The target is a DUF968 domain-containing protein, possibly a single domain of it: MHLTNLAKKPPVGFKTGKPKKNKKYLDKIRQMPCCVCQRFGENQQSPTTAHHPIHERFGTEKVADEKAIPLCEGHHQGLWDQSKIAIHKEPKLWQETYGADYSYS

The starting binder is a nanobody, numbered sequentially along its chain rather than by an antibody scheme: QVQLQESGGGLVQAGGSLRLSCAASGIDLSIFVMAWYRQTPGKQRERIAIITPGGRTHYVDSVKGRFTISRDDAKNTMYLQMNSLIPEDTAVYYCNLHIIENDELYMFWGRGTQVTVSS

The predicted pose of the binder on its target:
């Protein structure tokens, strides 16, 4: 009996957990201009946030911090900056207008 | 070659209405994202309205309820109906079309039409 075959292998289908946090990367993202405002020539009217892409996600898997993109609050959640198309309010309109969010990574 | 030509601008009293048109040639506008921008001297252009191929629209807060973007695909023309105009709407208005292809952005602009709203 090989030790590597029975005692050391995780079960079939076992997930290793959530992606590791990268606070330094997210802090860097938050200091950048909104990538949509920059690309489309819109005036940025709210601070930049880190947005984890939601287009093409399958199931409940979390997106690694290193894939986050800089979106102003207005392009991201749009909770208080309502001057922009917010991806979490209008994900299809956002994608149709700006392209897939993961293309900005 | 793609050309966009705005028309319908002019002088109007506050509270009045104007309808801007953007005629497209060299491209079928119905399959692209179209927008209206405006610009006052010394400021950056502001996108104020957008219409998508699927017919979805979006407006900035300062024009919601007063301006309506629309499209007539048979005439290859986009419109901006502007109602309840105020002096702050005074600007050059630009027609815009953009294309995203292989992650590259291409933008096409009209020459602009002046709208002046007097008090």
């Amino acid at each position: 009996m090989h030790l590597t075959n029975l005692a050391k292998k995780p079960p079939v289908g076992f997930k290793t957990g959530k992606p590791k946090k990268n606070k330094k990367y997210l802090d860097k993202i938050r200091q950048m201009p909104c990538c949509v405002c920059q690309r489309f020539g819109e005036n940025q009217q709210s601070p930049t946030t880190a947005h984890h892409p939601i287009h093409e996600r399958f199931g409940t898997e979390k997106v690694a911090d290193e894939k986050a993109i800089p979106l102003c609050e207005g392009h991201h959640q749009g909770l208080w900056d309502q001057s922009k198309i917010a991806i979490h309010k209008e994900p299809k309109l956002w994608q149709e207008t700006y392209g897939a969010d993961y293309s900005y990574s | 070659q793609v050309q966009l030509q705005e028309s319908g601008g002019g002088l109007v009293q506050a509270g009045g209405s104007l309808r801007l048109s953007c005629a497209a040639s060299g491209i079928d506008l119905s399959i692209f994202v179209m927008a209206w921008y405006r610009q006052t001297p010394g400021k950056q252009r502001e996108r104020i309205a957008i219409i998508t191929p699927g017919g979805r629209t979006h407006y900035v807060d300062s024009v919601k309820g007063r301006f309506t973007i629309s499209r007539d695909d048979a005439k290859n023309t986009m419109y901006l109906q502007m109602n309840s105009l105020i002096p702050e709407d005074t600007a050059v208005y630009y027609c815009n079309l953009h294309i995203i292809e292989n992650d590259e952005l291409y933008m096409f602009w009209g020459r602009g039409t002046q709208v002046t709203v007097s008090s």

The site on the target includes helical residues R39, F40, K92, L93, E96, T97 and Y98, and loop residues E42, N43, Q82, K84 and I85. The binder's CDR2 lies against K84, I85 and the helix around E96, its CDR3 covers R39, F40, T97 and Y98, and its framework R47 reaches E42 and Y98. Every structure and outcome here is computed, and none rests on a binding measurement. Each trial edits the reference, the best design so far, which at first is the starting nanobody.

The first trial, H58L in CDR2, is predicted to diminish binding. The histidine rests against the target's K84 and I85 and hydrogen bonds to the K84 backbone. Leucine offers neither a flat ring nor a polar group, but the variant has no reliable pose to show which loss matters.

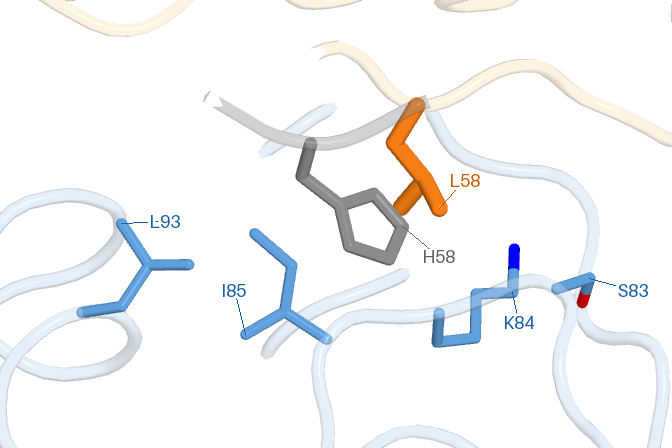
H58L near the target's K84, I85 and L93, with the old side chain gray, the new one orange and target residues blue. In every panel, a dashed line is a polar contact in that particular model; the discussion ignores those that don't recur across predictions.

With T52N, also in CDR2, predicted affinity falls sharply. Threonine both hydrogen bonds to the target's E96 and packs against it. Asparagine can hydrogen bond too, so its different shape may be the problem, though the model cannot place this variant with confidence.

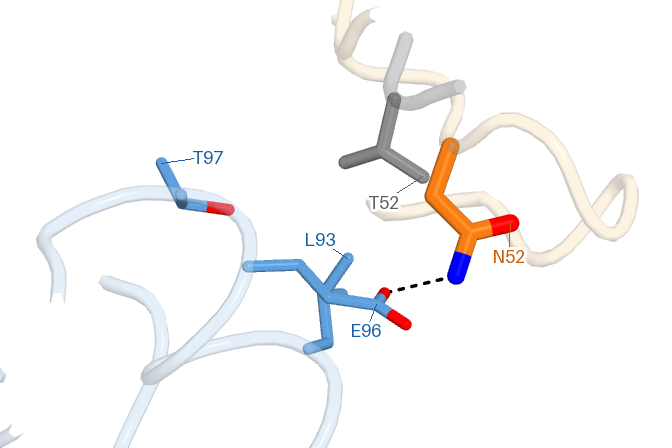
T52N beside the target's L93, E96 and T97.

H58K is strongly disfavored by the calculation. The ring that lies on the target's K84 and I85 becomes a flexible, positive chain, and no dependable pose emerges. Repulsion from K84 could explain why lysine fares worse than leucine.

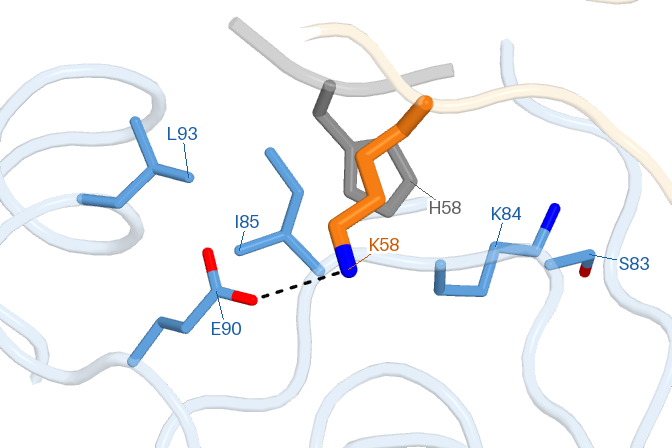
H58K with the target's K84, I85, E90 and L93.

G54D in CDR2 is expected to reduce affinity greatly. The glycine hydrogen bonds through its backbone to the target's E96. The variant's pose is uncertain, but aspartate would plausibly bring one carboxylate up against another.

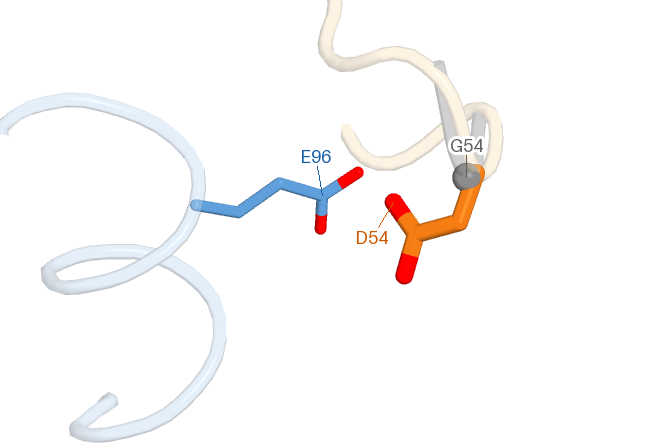
G54D, laid onto the reference pose, next to the target's E96.

T52D makes the nanobody far less likely to bind, by the model. Again there is no trustworthy pose. Aspartate gives up the hydroxyl and methyl that threonine presents to the target's E96, and probably adds charge repulsion.

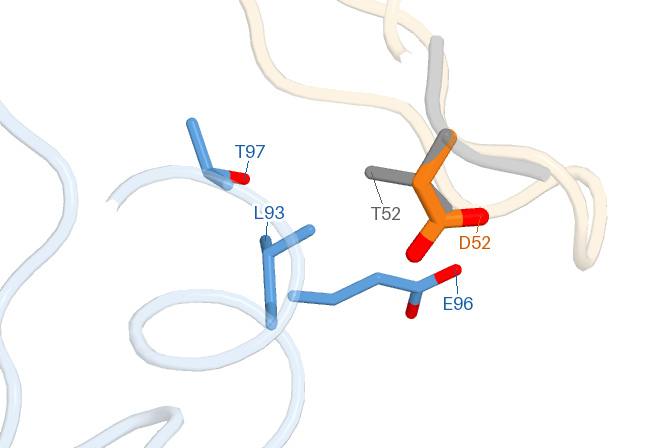
T52D, overlaid on the reference pose, with the target's L93, E96 and T97.

I100L in CDR3 leaves predicted affinity about the same. Isoleucine packs against the target's Y98, whereas leucine only grazes R39, Y98 and G99. Moving the side chain's branch loosens this contact at no clear cost, and the reference stands.

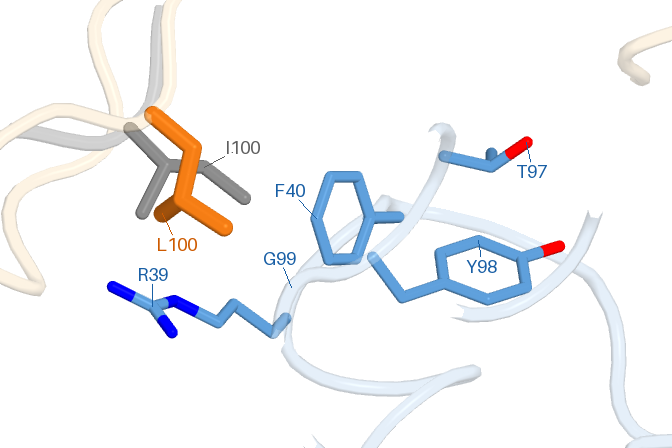
I100L among the target's R39, F40, Y98 and G99.

R56Y in CDR2 is disfavored by the calculation. Arginine lies along the target's K92 and L93 and ends in a salt bridge with E96. Tyrosine could supply packing but not the charge, a likely reason for the decline, although its own contacts cannot be assigned reliably.

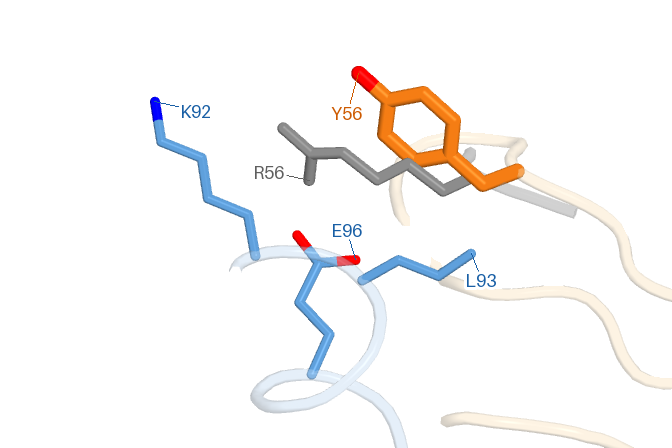
R56Y against the target's K92, L93 and E96.

Predicted affinity falls steeply with H98L in CDR3. The binder's histidine sits against the target's F40 and T97 and hydrogen bonds to the T97 backbone. Leucine cannot make that bond, and the model finds no convincing pose, which suggests that hydrophobic bulk alone is not enough.

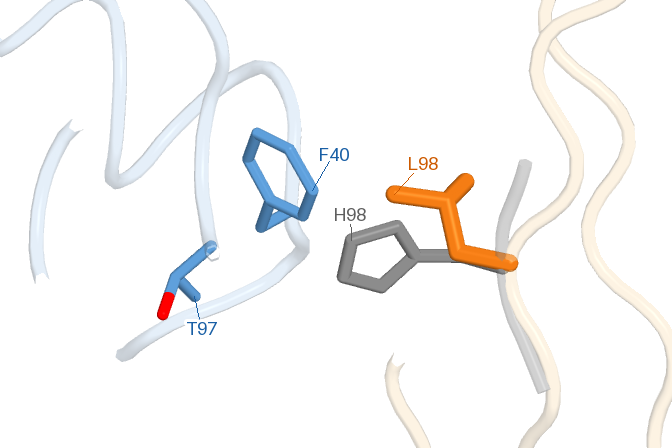
H98L, superimposed on the reference pose, by the target's F40 and T97.

H98N is predicted to diminish binding severely, and its pose is also unresolved. Asparagine keeps a hydrogen bond donor, but it is smaller and has no ring to set against the target's F40. The position seems to need histidine's shape as well as its polarity.

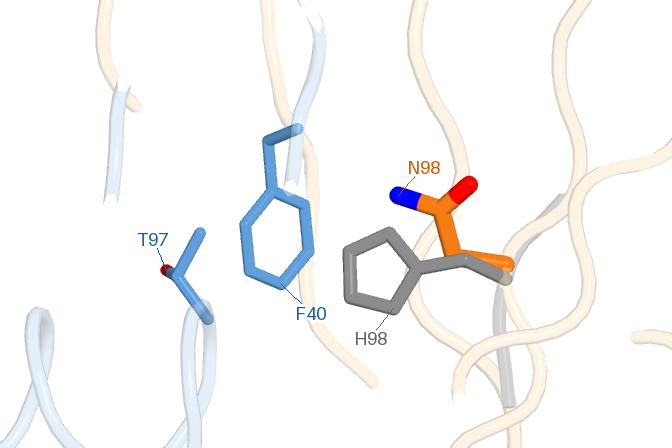
H98N facing the target's F40 and T97.

D103N in CDR3 is predicted to boost binding. Aspartate hydrogen bonds to the target's R39 through its backbone, and asparagine keeps that bond while adding one from its side chain. Elsewhere, the binder's Y37 loses its bond to the target's F40 backbone, and the binder's H58 leaves K84 and gains packing on L93. The K84 hydrogen bond therefore looks dispensable, so the earlier edits at 58 may have suffered more from losing the ring. The D103N design becomes the reference.

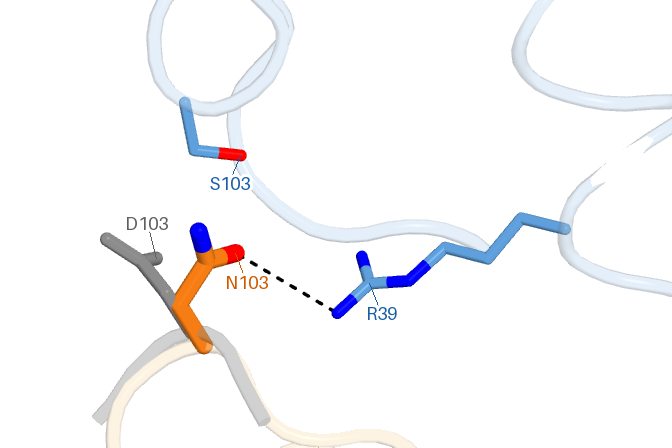
D103N near the target's R39 and S103.

I50F in CDR2 is much less likely to bind, by the model. In this reference, isoleucine only brushes the target's I85 and T97. A light contact need not mean spare room: the rigid phenyl ring may crowd the interface, though there is no credible pose to confirm it.

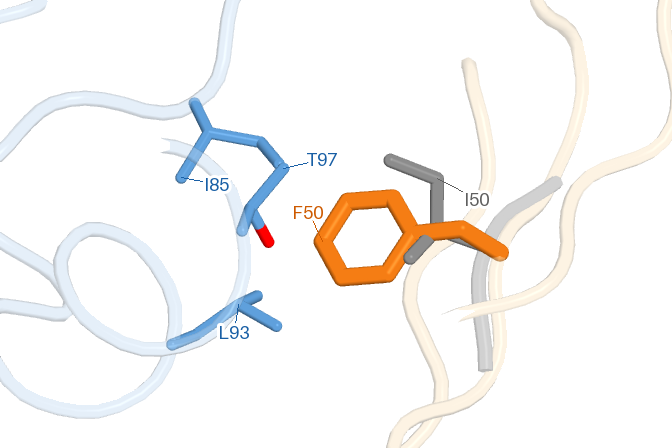
I50F, placed on the reference pose, with the target's I85, L93 and T97.

G54S is expected to enhance affinity. The glycine now hardly touches the target's E96, while serine hydrogen bonds to it through both backbone and side chain. The binder's V33, in CDR1, also gains packing on the target's T97. Given the aspartate result, a small neutral donor appears to suit this spot beside a carboxylate. The new reference carries D103N+G54S.

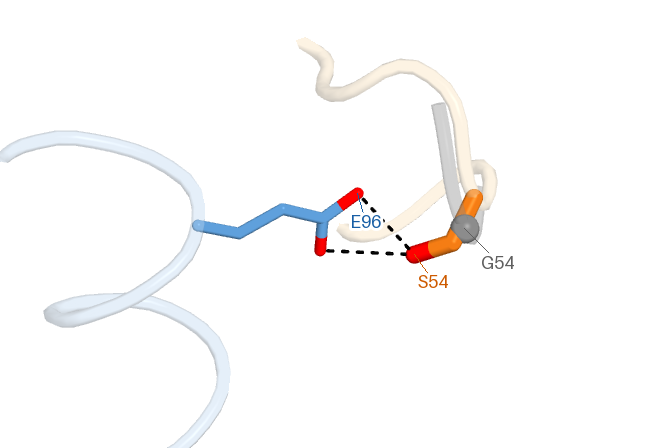
G54S beside the target's E96.

T52V makes no appreciable difference to predicted affinity. Valine gives up threonine's hydrogen bond to the target's E96 but packs against both L93 and E96, and the binder's S54 loses its backbone bond to E96. Valine shares threonine's compact, beta-branched shape, which asparagine and aspartate lack, so shape seems to count for more than the hydroxyl. The reference keeps threonine.

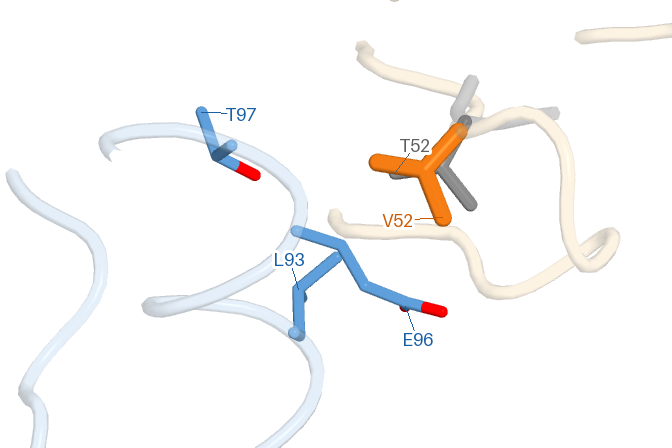
T52V against the target's L93, E96 and T97.

When I100L is tried on this reference, predicted affinity falls. Isoleucine packs against the target's Y98, and leucine reaches both Y98 and F40, so the contacts do not explain the drop. An edit that is neutral in one background can carry a cost in another.

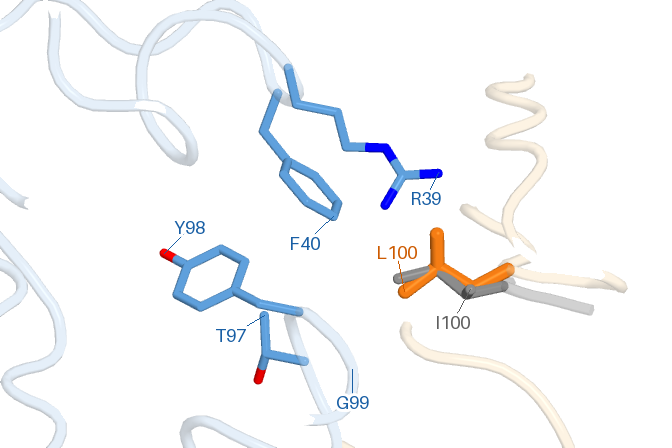
I100L with the target's R39, F40, T97 and Y98.

H98M is heavily disfavored by the calculation. Methionine still touches the target's F40 but loses both the packing and the backbone hydrogen bond at T97. The wider interface shifts too. The binder's Y37 regains its bond to the F40 backbone, R47 packs on the target's E42, and H58 moves from L93 back to K84, while the binder's Q44 and N103 lose hydrogen bonds to the target's N43 and R39, respectively. As with leucine and asparagine, the inference is that only the ring serves F40 and T97 together.

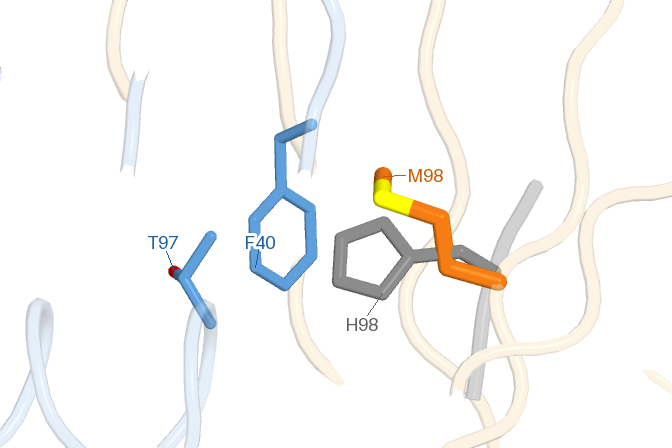
H98M next to the target's F40 and T97.

N103D, which restores the original residue, is expected to reduce affinity. The backbone bond to the target's R39 remains, and the side-chain hydrogen bond becomes a salt bridge. That looks attractive, yet the neutral amide is preferred with or without the binder's S54. The contacts do not say why, though the cost of stripping water from a carboxylate is one possibility.

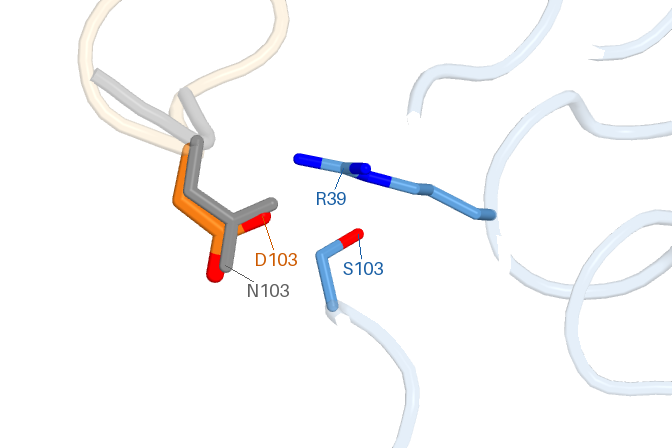
N103D by the target's R39 and S103.

The best design overall is D103N+G54S, with much higher predicted affinity than the start and an interface modelled with moderate confidence: QVQLQESGGGLVQAGGSLRLSCAASGIDLSIFVMAWYRQTPGKQRERIAIITPSGRTHYVDSVKGRFTISRDDAKNTMYLQMNSLIPEDTAVYYCNLHIIENNELYMFWGRGTQVTVSS

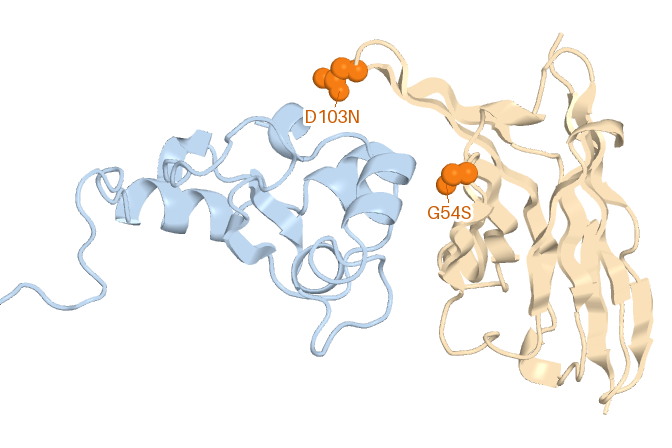
The final complex, with the target pale blue, the binder pale orange and the side chains that differ from the start as orange spheres.

Against this target, the predictions favor a binder that surrounds E96 with compatible partners: a compact beta-branched threonine or valine at 52, a small hydrogen bond donor such as serine at 54, and arginine at 56 for the salt bridge. They favor histidine at binder position 98, bridging the target's F40 and T97, and at 58, against I85 and L93. The target's R39 is best met by a neutral asparagine at 103, and its Y98 by isoleucine at 100. The binder's V33, Q44, R47, L105 and M107 also contribute contacts, but no trial tests them. The predictions argue against aspartate at 52, 54 or 103, asparagine at 52, a bulky ring at 50, trading away the charge at 56, and replacing either histidine with the side chains tried here.